# Mutating a nanobody against a cyanobacterial methyltransferase domain

A phenylalanine on a loop of the target anchored this site, with the starting nanobody's side chains gathered around it. The target is a methyltransferase small domain-containing protein from Cyanobacteriota, possibly just one domain of it. All structures and binding effects described here were computed, not measured.

Target sequence: MKELLSASPVVGTDLTDLIVTPDPANVFVCPEESQFYSQCLELLVLKRCHPGATVVEFGCGEGSPVINALLRSPFSGTIHGYDLNASACDIAQSTITQYRLNQQYQIYNCSFFSFSHPQADYLIANPPYLPAEDNKIYMPLLHGGQDGAGITNQLLSLDYPQVLLMLSSYSNPVQTINLALAQGYDVVDFMVLPLQFGYYSSEPKVKNTILKLRQQQRAFCSPNIYLLAGVLFKKQAEENVNLSGELLRLITCL

Starting nanobody: QVQLVESGGGLVQAGGSLRLSCAASGNLIGVKGVGWYRQTPGSQRELVATIESGFITSAGNTNYVDSVKGRFTISGDNAKNTVYLQMSSLKPEDTAVYYCNLKKAVSGSNGDYDYWGQGTQVTVSS

The two are predicted to dock like this:
């Protein structure tokens, strides 16, 4: 681990500092992950939420996961998607207009982290979660800090009433789940998908960091497979059933 | 609809200090920046200090006009939706009406909306 990078906390929290070059065609795409995020959104949020629910999305990208969920499931509320990538936002807006979803999905080309945190019933995100000692990796936009959980934990700390987060088993998921419980959340439902390591997670610098985290009991994977979980966190209440024990057993099983 | 309410202006002697506050309310979806501008009669509104979107407390996301660097500090309080301008070592040329500004992204475009407060008078006597 490079000691100087660990002393530069500002770099790990500002996505504009992590973007090497904005390229109109350089948008992250993993079809299996995007489809799974879409299914989690539909089943854990859209089919459960009250009429008129408000949702904020960190990192909407080109919008495909949300758009596909909205095409499959009626939704009477509004999702406000934030992304720093202007080209991705343009693609998302074109597709939203094509499918006449402008009332359900509104895109903002700006940072999600700003002067104020918008009030909403839900926060949803598939945050960057690649662990690496610094952002000098094949795709800096996917860097989630040294353990991969930096952005994820920041989003959780915003304290929204309900939070849907995609958690990778190789990115210190136990800490994130424990932080949520300590902050007053229950795990009220989740979905899990086994995935093969892809091009960006197989990069030697990233994979070596994952292996170090695994030795520390902070990452969980086989040589070829990790688990991705879509987790719905809800503020603790007497009527909730807390599934954190079940989630912890499953996300750590490799 | 966004509303901005400034406070903290007044009369102060040269070398003194003031702290301006701006409380924001209403629909704050898409906020990308907040800041302070000032204006004297017959002149255009001048940028004083801004916090751009990103991490509000990050020093890398603030910008100051040269004439106030080292004397003024902009800061924010997310929990209160409030931005502050701490003004120190005030000079007579700092006399102006100070306006709070909030920029919001326009959904589906690269454009911005600007929202302005009514302004608060700062007068620095020699």
């Amino acid at each position: 681990m490079k000691e100087l990078l660990s002393a530069s906390p500002v770099v790990g929290t500002d996505l504009t500092d992590l973007i090497v070059t904005p390229d109109p065609a350089n948008v992250f795409v993993c079809p299996e992950e995007s489809q799974f995020y879409s299914q989690c959104l539909e089943l854990l949020v859209l089919k459960r939420c009250h009429p008129g629910a408000t949702v904020v999305e960190f990192g909407c990208g080109e919008g495909s996961p949300v758009i596909n969920a909205l095409l499959r499931s009626p939704f009477s509320g509004t999702i406000h998607g934030y992304d720093l990538n202007a080209s991705a936002c343009d693609i998302a807006q074109s597709t939203i207009t094509q499918y006449r979803l402008n009332q359900q999905y509104q895109i903002y080309n700006c940072s999600f982290f700003s002067f104020s945190h918008p009030q909403a019933d839900y926060l949803i995100a598939n945050p960057p979660y690649l662990p690496a000692e610094d952002n000098k990796i094949y795709m800096p936009l996917l860097h989630g800090g040294q353990d991969g959980a930096g952005i994820t934990n920041q989003l959780l700390s915003l304290d929204y009433p309900q939070v849907l987060l995609m958690l990778s088993s190789y990115s210190n998921p136990v800490q994130t789940i424990n932080l949520a419980l300590a902050q007053g959340y229950d795990v009220v439902d989740f979905m899990v998908l086994p995935l093969q390591f892809g091009y960006y997670s197989s990069e030697p610098k990233v994979k070596n960091t994952i292996l170090k985290l695994r030795q520390q009991q902070r990452a969980f994977c086989s040589p070829n497979i990790y688990l991705l979980a879509g987790v719905l966190f809800k503020k603790q209440a007497e009527e909730n059933v807390n599934l954190s024990g079940e989630l912890l057993r499953l996300i750590t099983c490799l | 609809q966004v509303q901005l309410v400034e406070s903290g202006g007044g009369l102060v002697q040269a070398g003194g200090s003031l702290r301006l506050s701006c409380a924001a309310s209403g629909n704050l979806i898409g906020v990308k920046g907040v800041g302070w501008y000032r204006q004297t009669p017959g002149s255009q509104r001048e940028l004083v200090a801004t916090i751009e979107s990103g991490f509000i407390t990050s020093a890398g996301n603030t910008n100051y006009v040269d004439s106030v660097k080292g004397r003024f500090t902009i800061s924010g309080d997310n929990a209160k939706n409030t931005v502050y301008l701490q003004m120190s070592s005030l000079k007579p040329e700092d006399t102006a009406v100070y306006y709070c500004n909030l920029k919001k992204a326009v959904s589906g475009s690269n454009g911005d909306y600007d929202y302005w407060g009514q302004g608060t008078q700062v007068t620095v006597s020699s």

Numbering runs sequentially along each chain, not by an antibody scheme. Residues belong to the nanobody unless marked as the target's.

At the start, target Phe115 was surrounded by framework residues Ala24, Asn78 and Asn81, plus Val34 and Ile56 from the binding loops CDR1 and CDR2. The third loop, CDR3, hydrogen-bonded to a target strand.

## Ile29 to Thr, Val34 to Ile

With these CDR1 mutations, the modelled interface deteriorated sharply. Ile29 had rested against target His80, Tyr108 and Pro118, and Val34 against target Phe115. Threonine offers less nonpolar surface, and isoleucine may crowd the ring, but the mutant could not be placed reliably enough to tell.

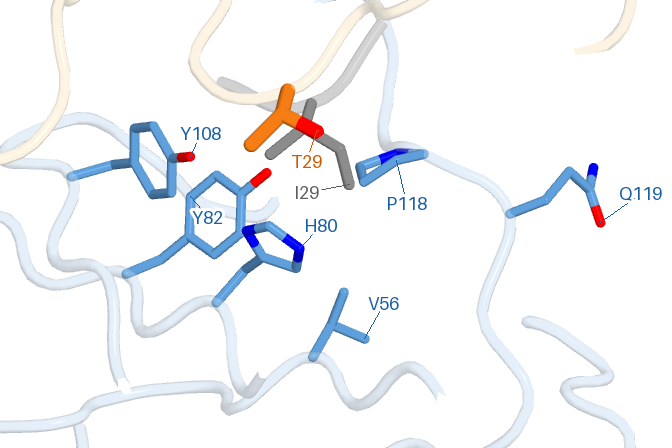
Ile29 to Thr near target His80, Tyr108 and Pro118, with the old side chain gray, the new one orange and target residues blue. Throughout, dashed lines are the polar contacts of just the one model drawn; the text counts only contacts that most of the models share.

## Val34 to Thr, Gly108 to Glu

This pair came out far behind in the prediction. Threonine put a hydroxyl where valine had met target Phe115. In CDR3, glutamate replaced a glycine whose backbone bonded to that of target Ile107, a pairing that may need glycine's flexibility. No dependable pose emerged.

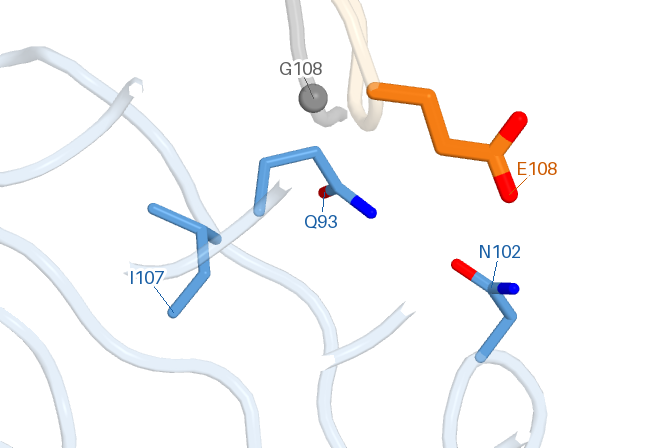
Gly108 to Glu beside target Gln93 and Ile107.

## Gly30 to Val, Gly54 to Trp, Phe55 to His, Ser107 to Asn

Changing all three loops was predicted to be very harmful. Gly30 had hydrogen-bonded to target Tyr82, Gly54 to target Phe113 and Ser114, and Ser107 to target Ile107, while Phe55 lay against target Phe113 and Gln154. With the new arrangement uncertain, no single mutation could be blamed.

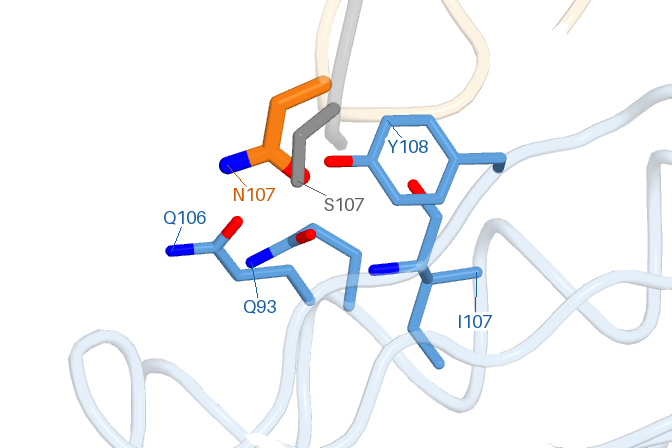
Ser107 to Asn near target Ile107 and Tyr108.

## Leu28 to Gln, Phe55 to Ile, Ile56 to Met, Ser107 to His

The prediction put this mutant behind the working design, still the starting sequence. Leu28 had touched target Ser116, and the other three had met target aromatics Phe113, Phe115 and Tyr108. Reshaped side chains may have fitted those rings less well, though their contacts were unresolved.

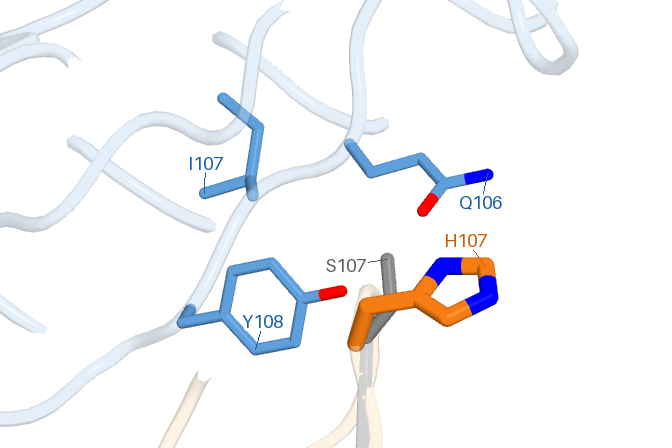
Ser107 to His alongside target Gln106, Ile107 and Tyr108.

## Val34 to Ile, Ile56 to Leu, Gly108 to Ser

The modelled interface deteriorated, leaving no clear pose. Val34 and Ile56 had both flanked target Phe115, and Gly108 had paired with target Ile107. The first two stayed hydrophobic, so side-chain shape or the loss of glycine may have mattered.

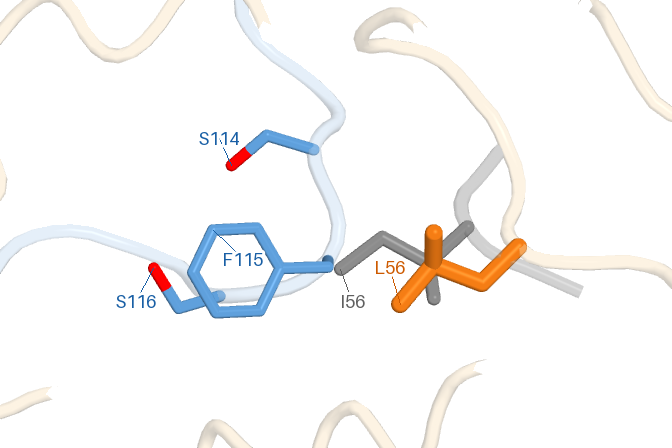
Ile56 to Leu by target Ser114, Phe115 and Ser116.

## Ile56 to Gly, Gly108 to Ser, Ser109 to Gly

This mutant fell far behind in the prediction. It removed a side chain from target Phe115 and moved the CDR3 glycine from the strand-pairing position to one without a steady contact. Either change could explain why it found no convincing placement.

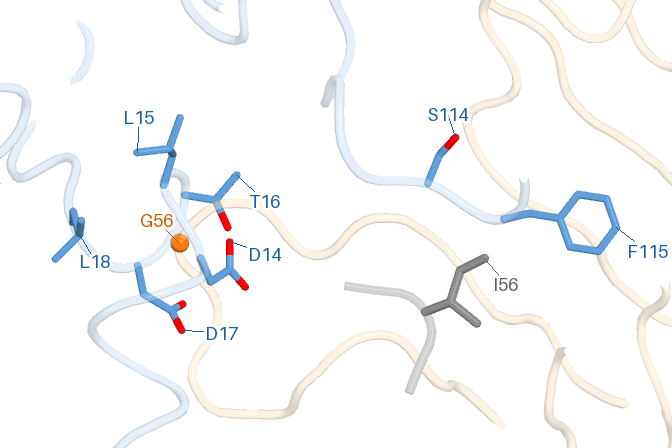
Ile56 to Gly, laid onto the working design's pose, near target Ser114 and Phe115.

## Gly30 to Lys, Phe55 to Val, Leu102 to Ile, Ser107 to Gly

Together, these were predicted to be strongly harmful. Lysine added length and charge by target Tyr82, while valine and glycine trimmed side chains that had met target Phe113 and Tyr108. Leu102, in CDR3, had no consistent partner. Lost packing is plausible, but the new geometry was uncertain.

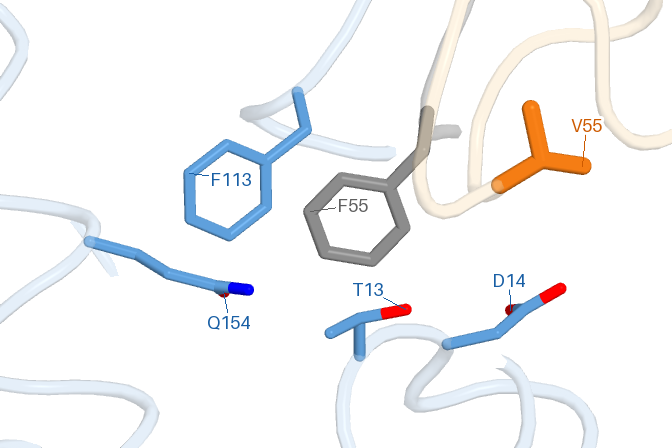
Phe55 to Val, overlaid on the working design's pose, near target Phe113 and Gln154.

## Ile29 to Tyr, Ser53 to Leu, Phe55 to Val, Gly108 to Met

This combination came out behind in the prediction. Tyr29 kept isoleucine's partners, reached target Val56 and hydrogen-bonded to the backbone of target Gln119. Leu53 added contact with target Phe115, Val55 traded target Gln154 for a backbone bond to target Ser111, and Asn78 gained bonds to the target backbone.

However, Met108 and Ser107 both lost their positions' hydrogen bonds to target Ile107. Releasing that strand apparently cost more than the new contacts returned.

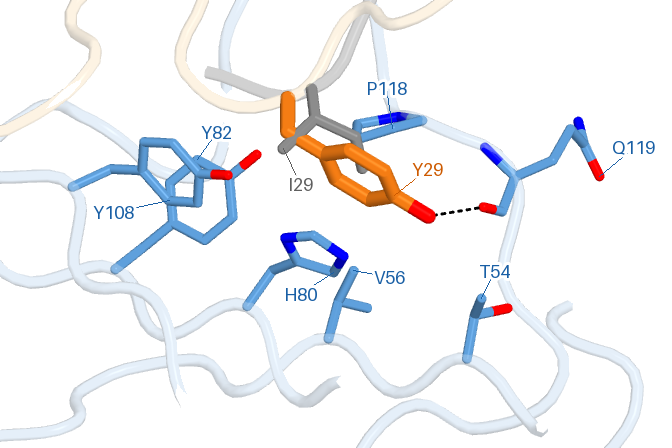
Ile29 to Tyr among target Val56, His80, Tyr108, Pro118 and Gln119.

## Gly54 to Leu, Phe55 to Met, Leu102 to Pro

The modelled interface deteriorated badly. Gly54 and Phe55 had held CDR2 against target Phe113, and no trustworthy pose replaced that arrangement. Methionine lacks a flat ring, and proline, which cannot donate a backbone hydrogen bond, may have distorted the base of CDR3.

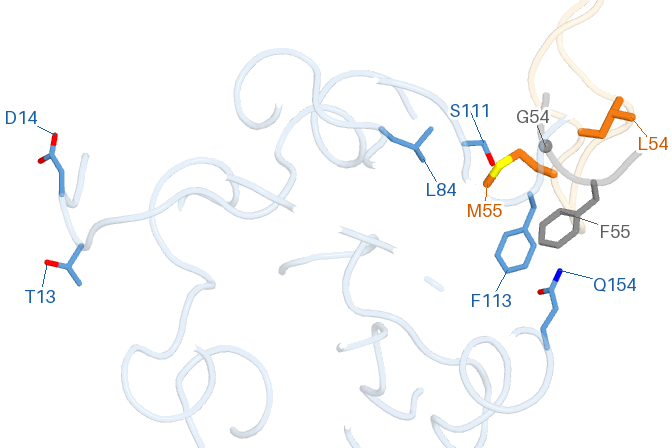
Phe55 to Met and Gly54 to Leu near target Ser111, Phe113 and Gln154.

## Gly30 to Leu, Val34 to Leu, Ile56 to Val

These aliphatic replacements were predicted to be very harmful. They added bulk where Gly30 had bonded to target Tyr82 and reshaped two neighbours of target Phe115. The new contacts could not be established, but hydrophobicity alone seemed insufficient.

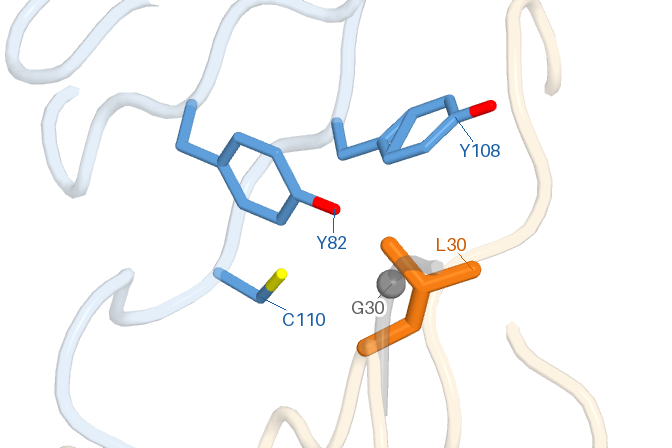
Gly30 to Leu beside target Tyr82, Tyr108 and Cys110.

## Ile29 to Leu, Lys32 to Asn

In the prediction, this CDR1 pair finished behind. Leucine branches differently from the isoleucine that had met target His80, Tyr108 and Pro118, and asparagine is shorter than the lysine that had lain on target Cys110. Either might loosen packing, although the pose was too uncertain to show it.

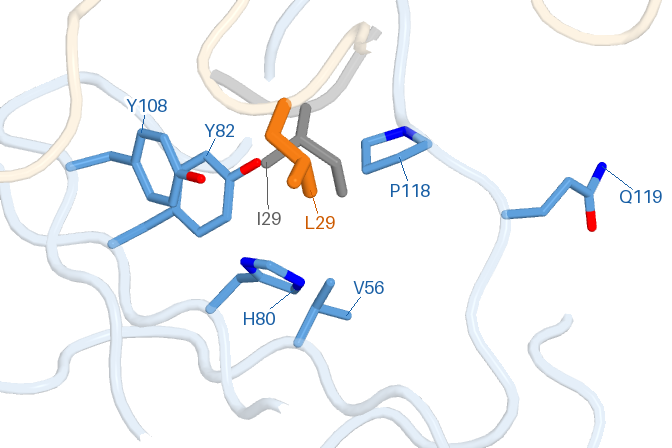
Ile29 to Leu near target His80, Tyr108 and Pro118.

## Leu28 to Arg, Gly30 to Arg, Ile56 to Val

Here the modelled interface deteriorated severely, with no settled pose. Long, charged arginines may have been hard to accommodate where Leu28 and Gly30 had met target Ser116 and Tyr82. Valine also shortened a side chain facing target Phe115.

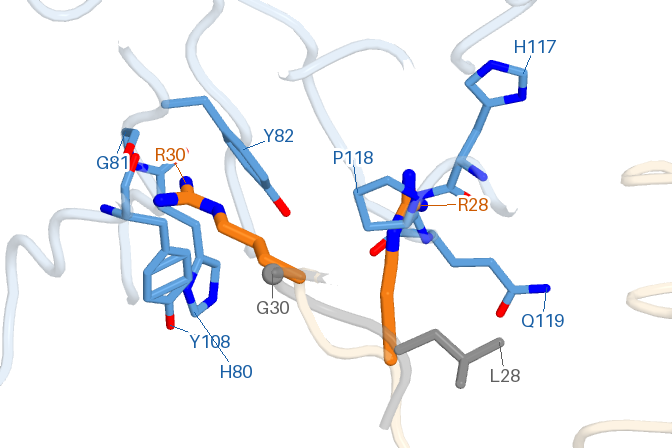
Gly30 to Arg and Leu28 to Arg, laid onto the working design's pose, near target Tyr82, His117 and Pro118.

## Leu28 to Thr, Gly30 to Asn, Ser53 to Asn, Gly54 to Asn

The modelled interface improved, and this mutant became the working design. Where leucine had simply leaned on target Ser116, Thr28 hydrogen-bonded to it, including backbone to backbone, and also met target Phe115. Asn30 kept a hydrogen bond to target Tyr82 and added packing against target Tyr82 and Tyr108. Short polar side chains seemed to suit these hydroxyl-bearing partners.

Meanwhile, Asn53 left target Ser114 and only grazed target Leu84 and Ser111, and Asn54 lost glycine's backbone bonds. The pose shifted: Phe55 moved onto target Ser114 and Phe115, and Ile29 exchanged target His80 and Tyr108 for target Ser116. All four mutations were carried forward, with their individual contributions unknown.

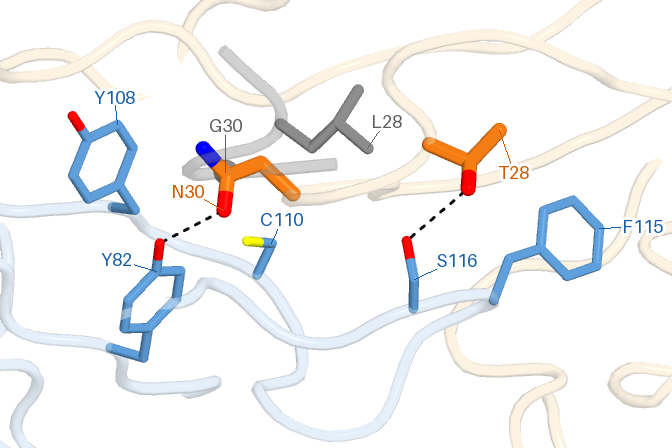
Gly30 to Asn and Leu28 to Thr with target Tyr82, Tyr108, Phe115 and Ser116.

## Asn30 to Trp, Val31 to Trp, Phe55 to Met

Against the new working design, this mutant came out far behind in the prediction. Asn30 had fitted against target Tyr82 and Tyr108, while Val31 had only brushed target Cys110, Ser114 and Phe115. Two tryptophans may have overfilled that space, and methionine removed an aromatic partner of target Phe115. The mutant's placement remained unclear.

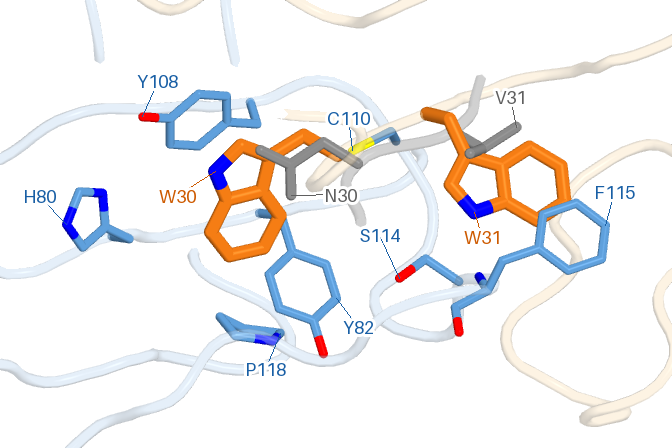
Asn30 to Trp and Val31 to Trp near target Tyr82, Tyr108 and Phe115.

## Asn30 to His, Phe55 to Leu, Leu102 to Val, Ala105 to Arg

This set was predicted to be highly harmful. It replaced the amide at target Tyr82 and shrank Phe55 and Leu102, both now neighbours of target Phe115. In CDR3, arginine may have been too large for alanine's spot on target Cys110. No reliable structure separated these possibilities.

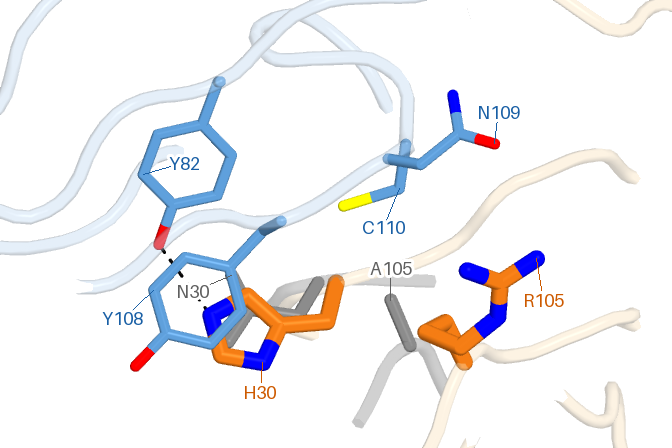
Asn30 to His and Ala105 to Arg near target Tyr82, Tyr108 and Cys110.

## Ile56 to Asp, Ser58 to Pro

These CDR2 mutations were predicted to be helpful, and both joined the working design. Neither position held a steady target contact before or after, as Ile56 had already left target Phe115. Contacts therefore did not explain the gain, though proline might have steadied the loop.

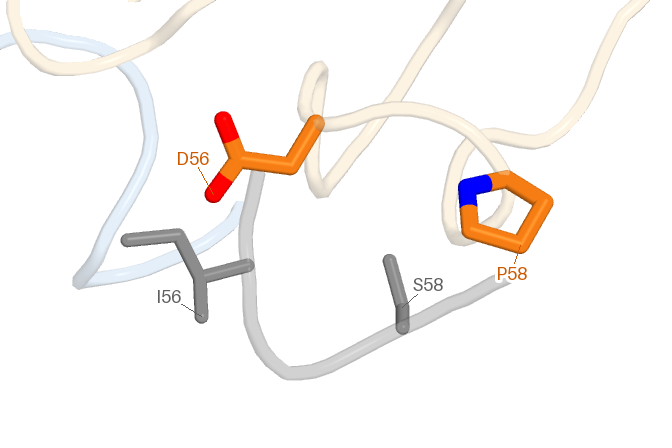
Ile56 to Asp and Ser58 to Pro, with the old binder laid onto the new pose and no target residue close enough to draw.

## Thr57 to Asn, Asp112 to Tyr, Tyr113 to Glu

This mutant came out ahead in the prediction, and all three mutations were kept. None of these CDR2 and CDR3 positions consistently touched the target in either design. Elsewhere, Lys32 and Asn53 gained hydrogen bonds to the backbones of target Asn109 and Ser111, respectively, and Ala105 met target Tyr108. Thr28 and Val83 lost contact with target Phe115, and Ser107 lost its bond to target Ile107. The benefit was presumably indirect, through loop shape.

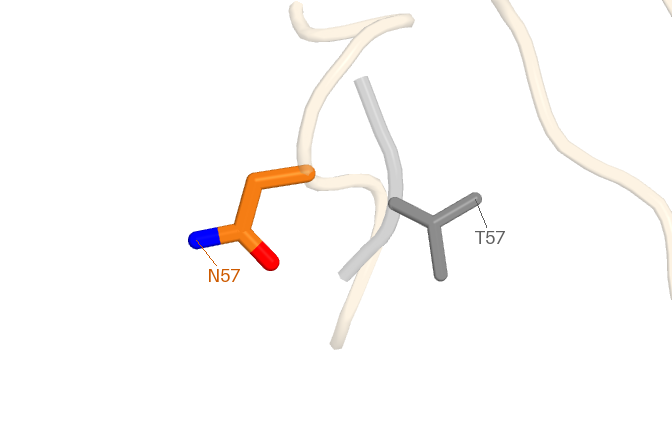
Thr57 to Asn, with no target residue close enough to draw.

## The resulting design

That last mutant was the best overall, far ahead of the start in the prediction and with a confidently modelled interface.

Final sequence: QVQLVESGGGLVQAGGSLRLSCAASGNTINVKGVGWYRQTPGSQRELVATIENNFDNPAGNTNYVDSVKGRFTISGDNAKNTVYLQMSSLKPEDTAVYYCNLKKAVSGSNGYEDYWGQGTQVTVSS

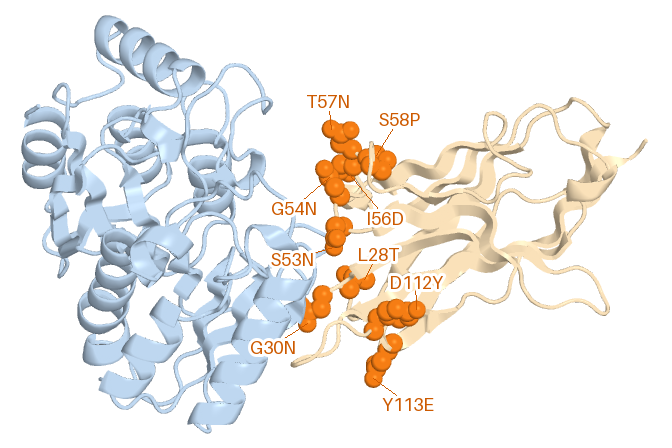
The whole final complex, with the target pale blue, the binder pale orange and side chains that differ from the start as orange spheres.

## What this target wants from a binder

Every mutant combined mutations, so preferences at single positions are inferences.

The predictions favor a close, largely hydrophobic surround for target Phe115, supplied by Ala24, Val34, Phe55, Asn81 and Leu102. Keep valine at 34 and phenylalanine at 55: every mutant that replaced either fell behind, even with conservative substitutions.

In CDR1, they favor compact hydrogen-bonding side chains, with Thr28 facing target Ser116 and Asn30 facing target Tyr82. Ile29 supplied packing on target Pro118, and Lys32 reached target Asn109 and Cys110. Hydrophobic, aromatic or long charged residues at 30 appeared only in mutants that fared much worse. In CDR2, Asn53 provided another polar link, to target Ser111.

In CDR3, they favor small residues along the target strand: Ala105 and Ser107 against target Tyr108, and Gly108 paired with the backbone of target Ile107. Beyond them, Asn110 hydrogen-bonded to target Ala86 and Asp90. Avoid trading the strand pairing for extra bulk. Once the interface was in place, the further predicted gains came from loop positions that made no steady contact with the target.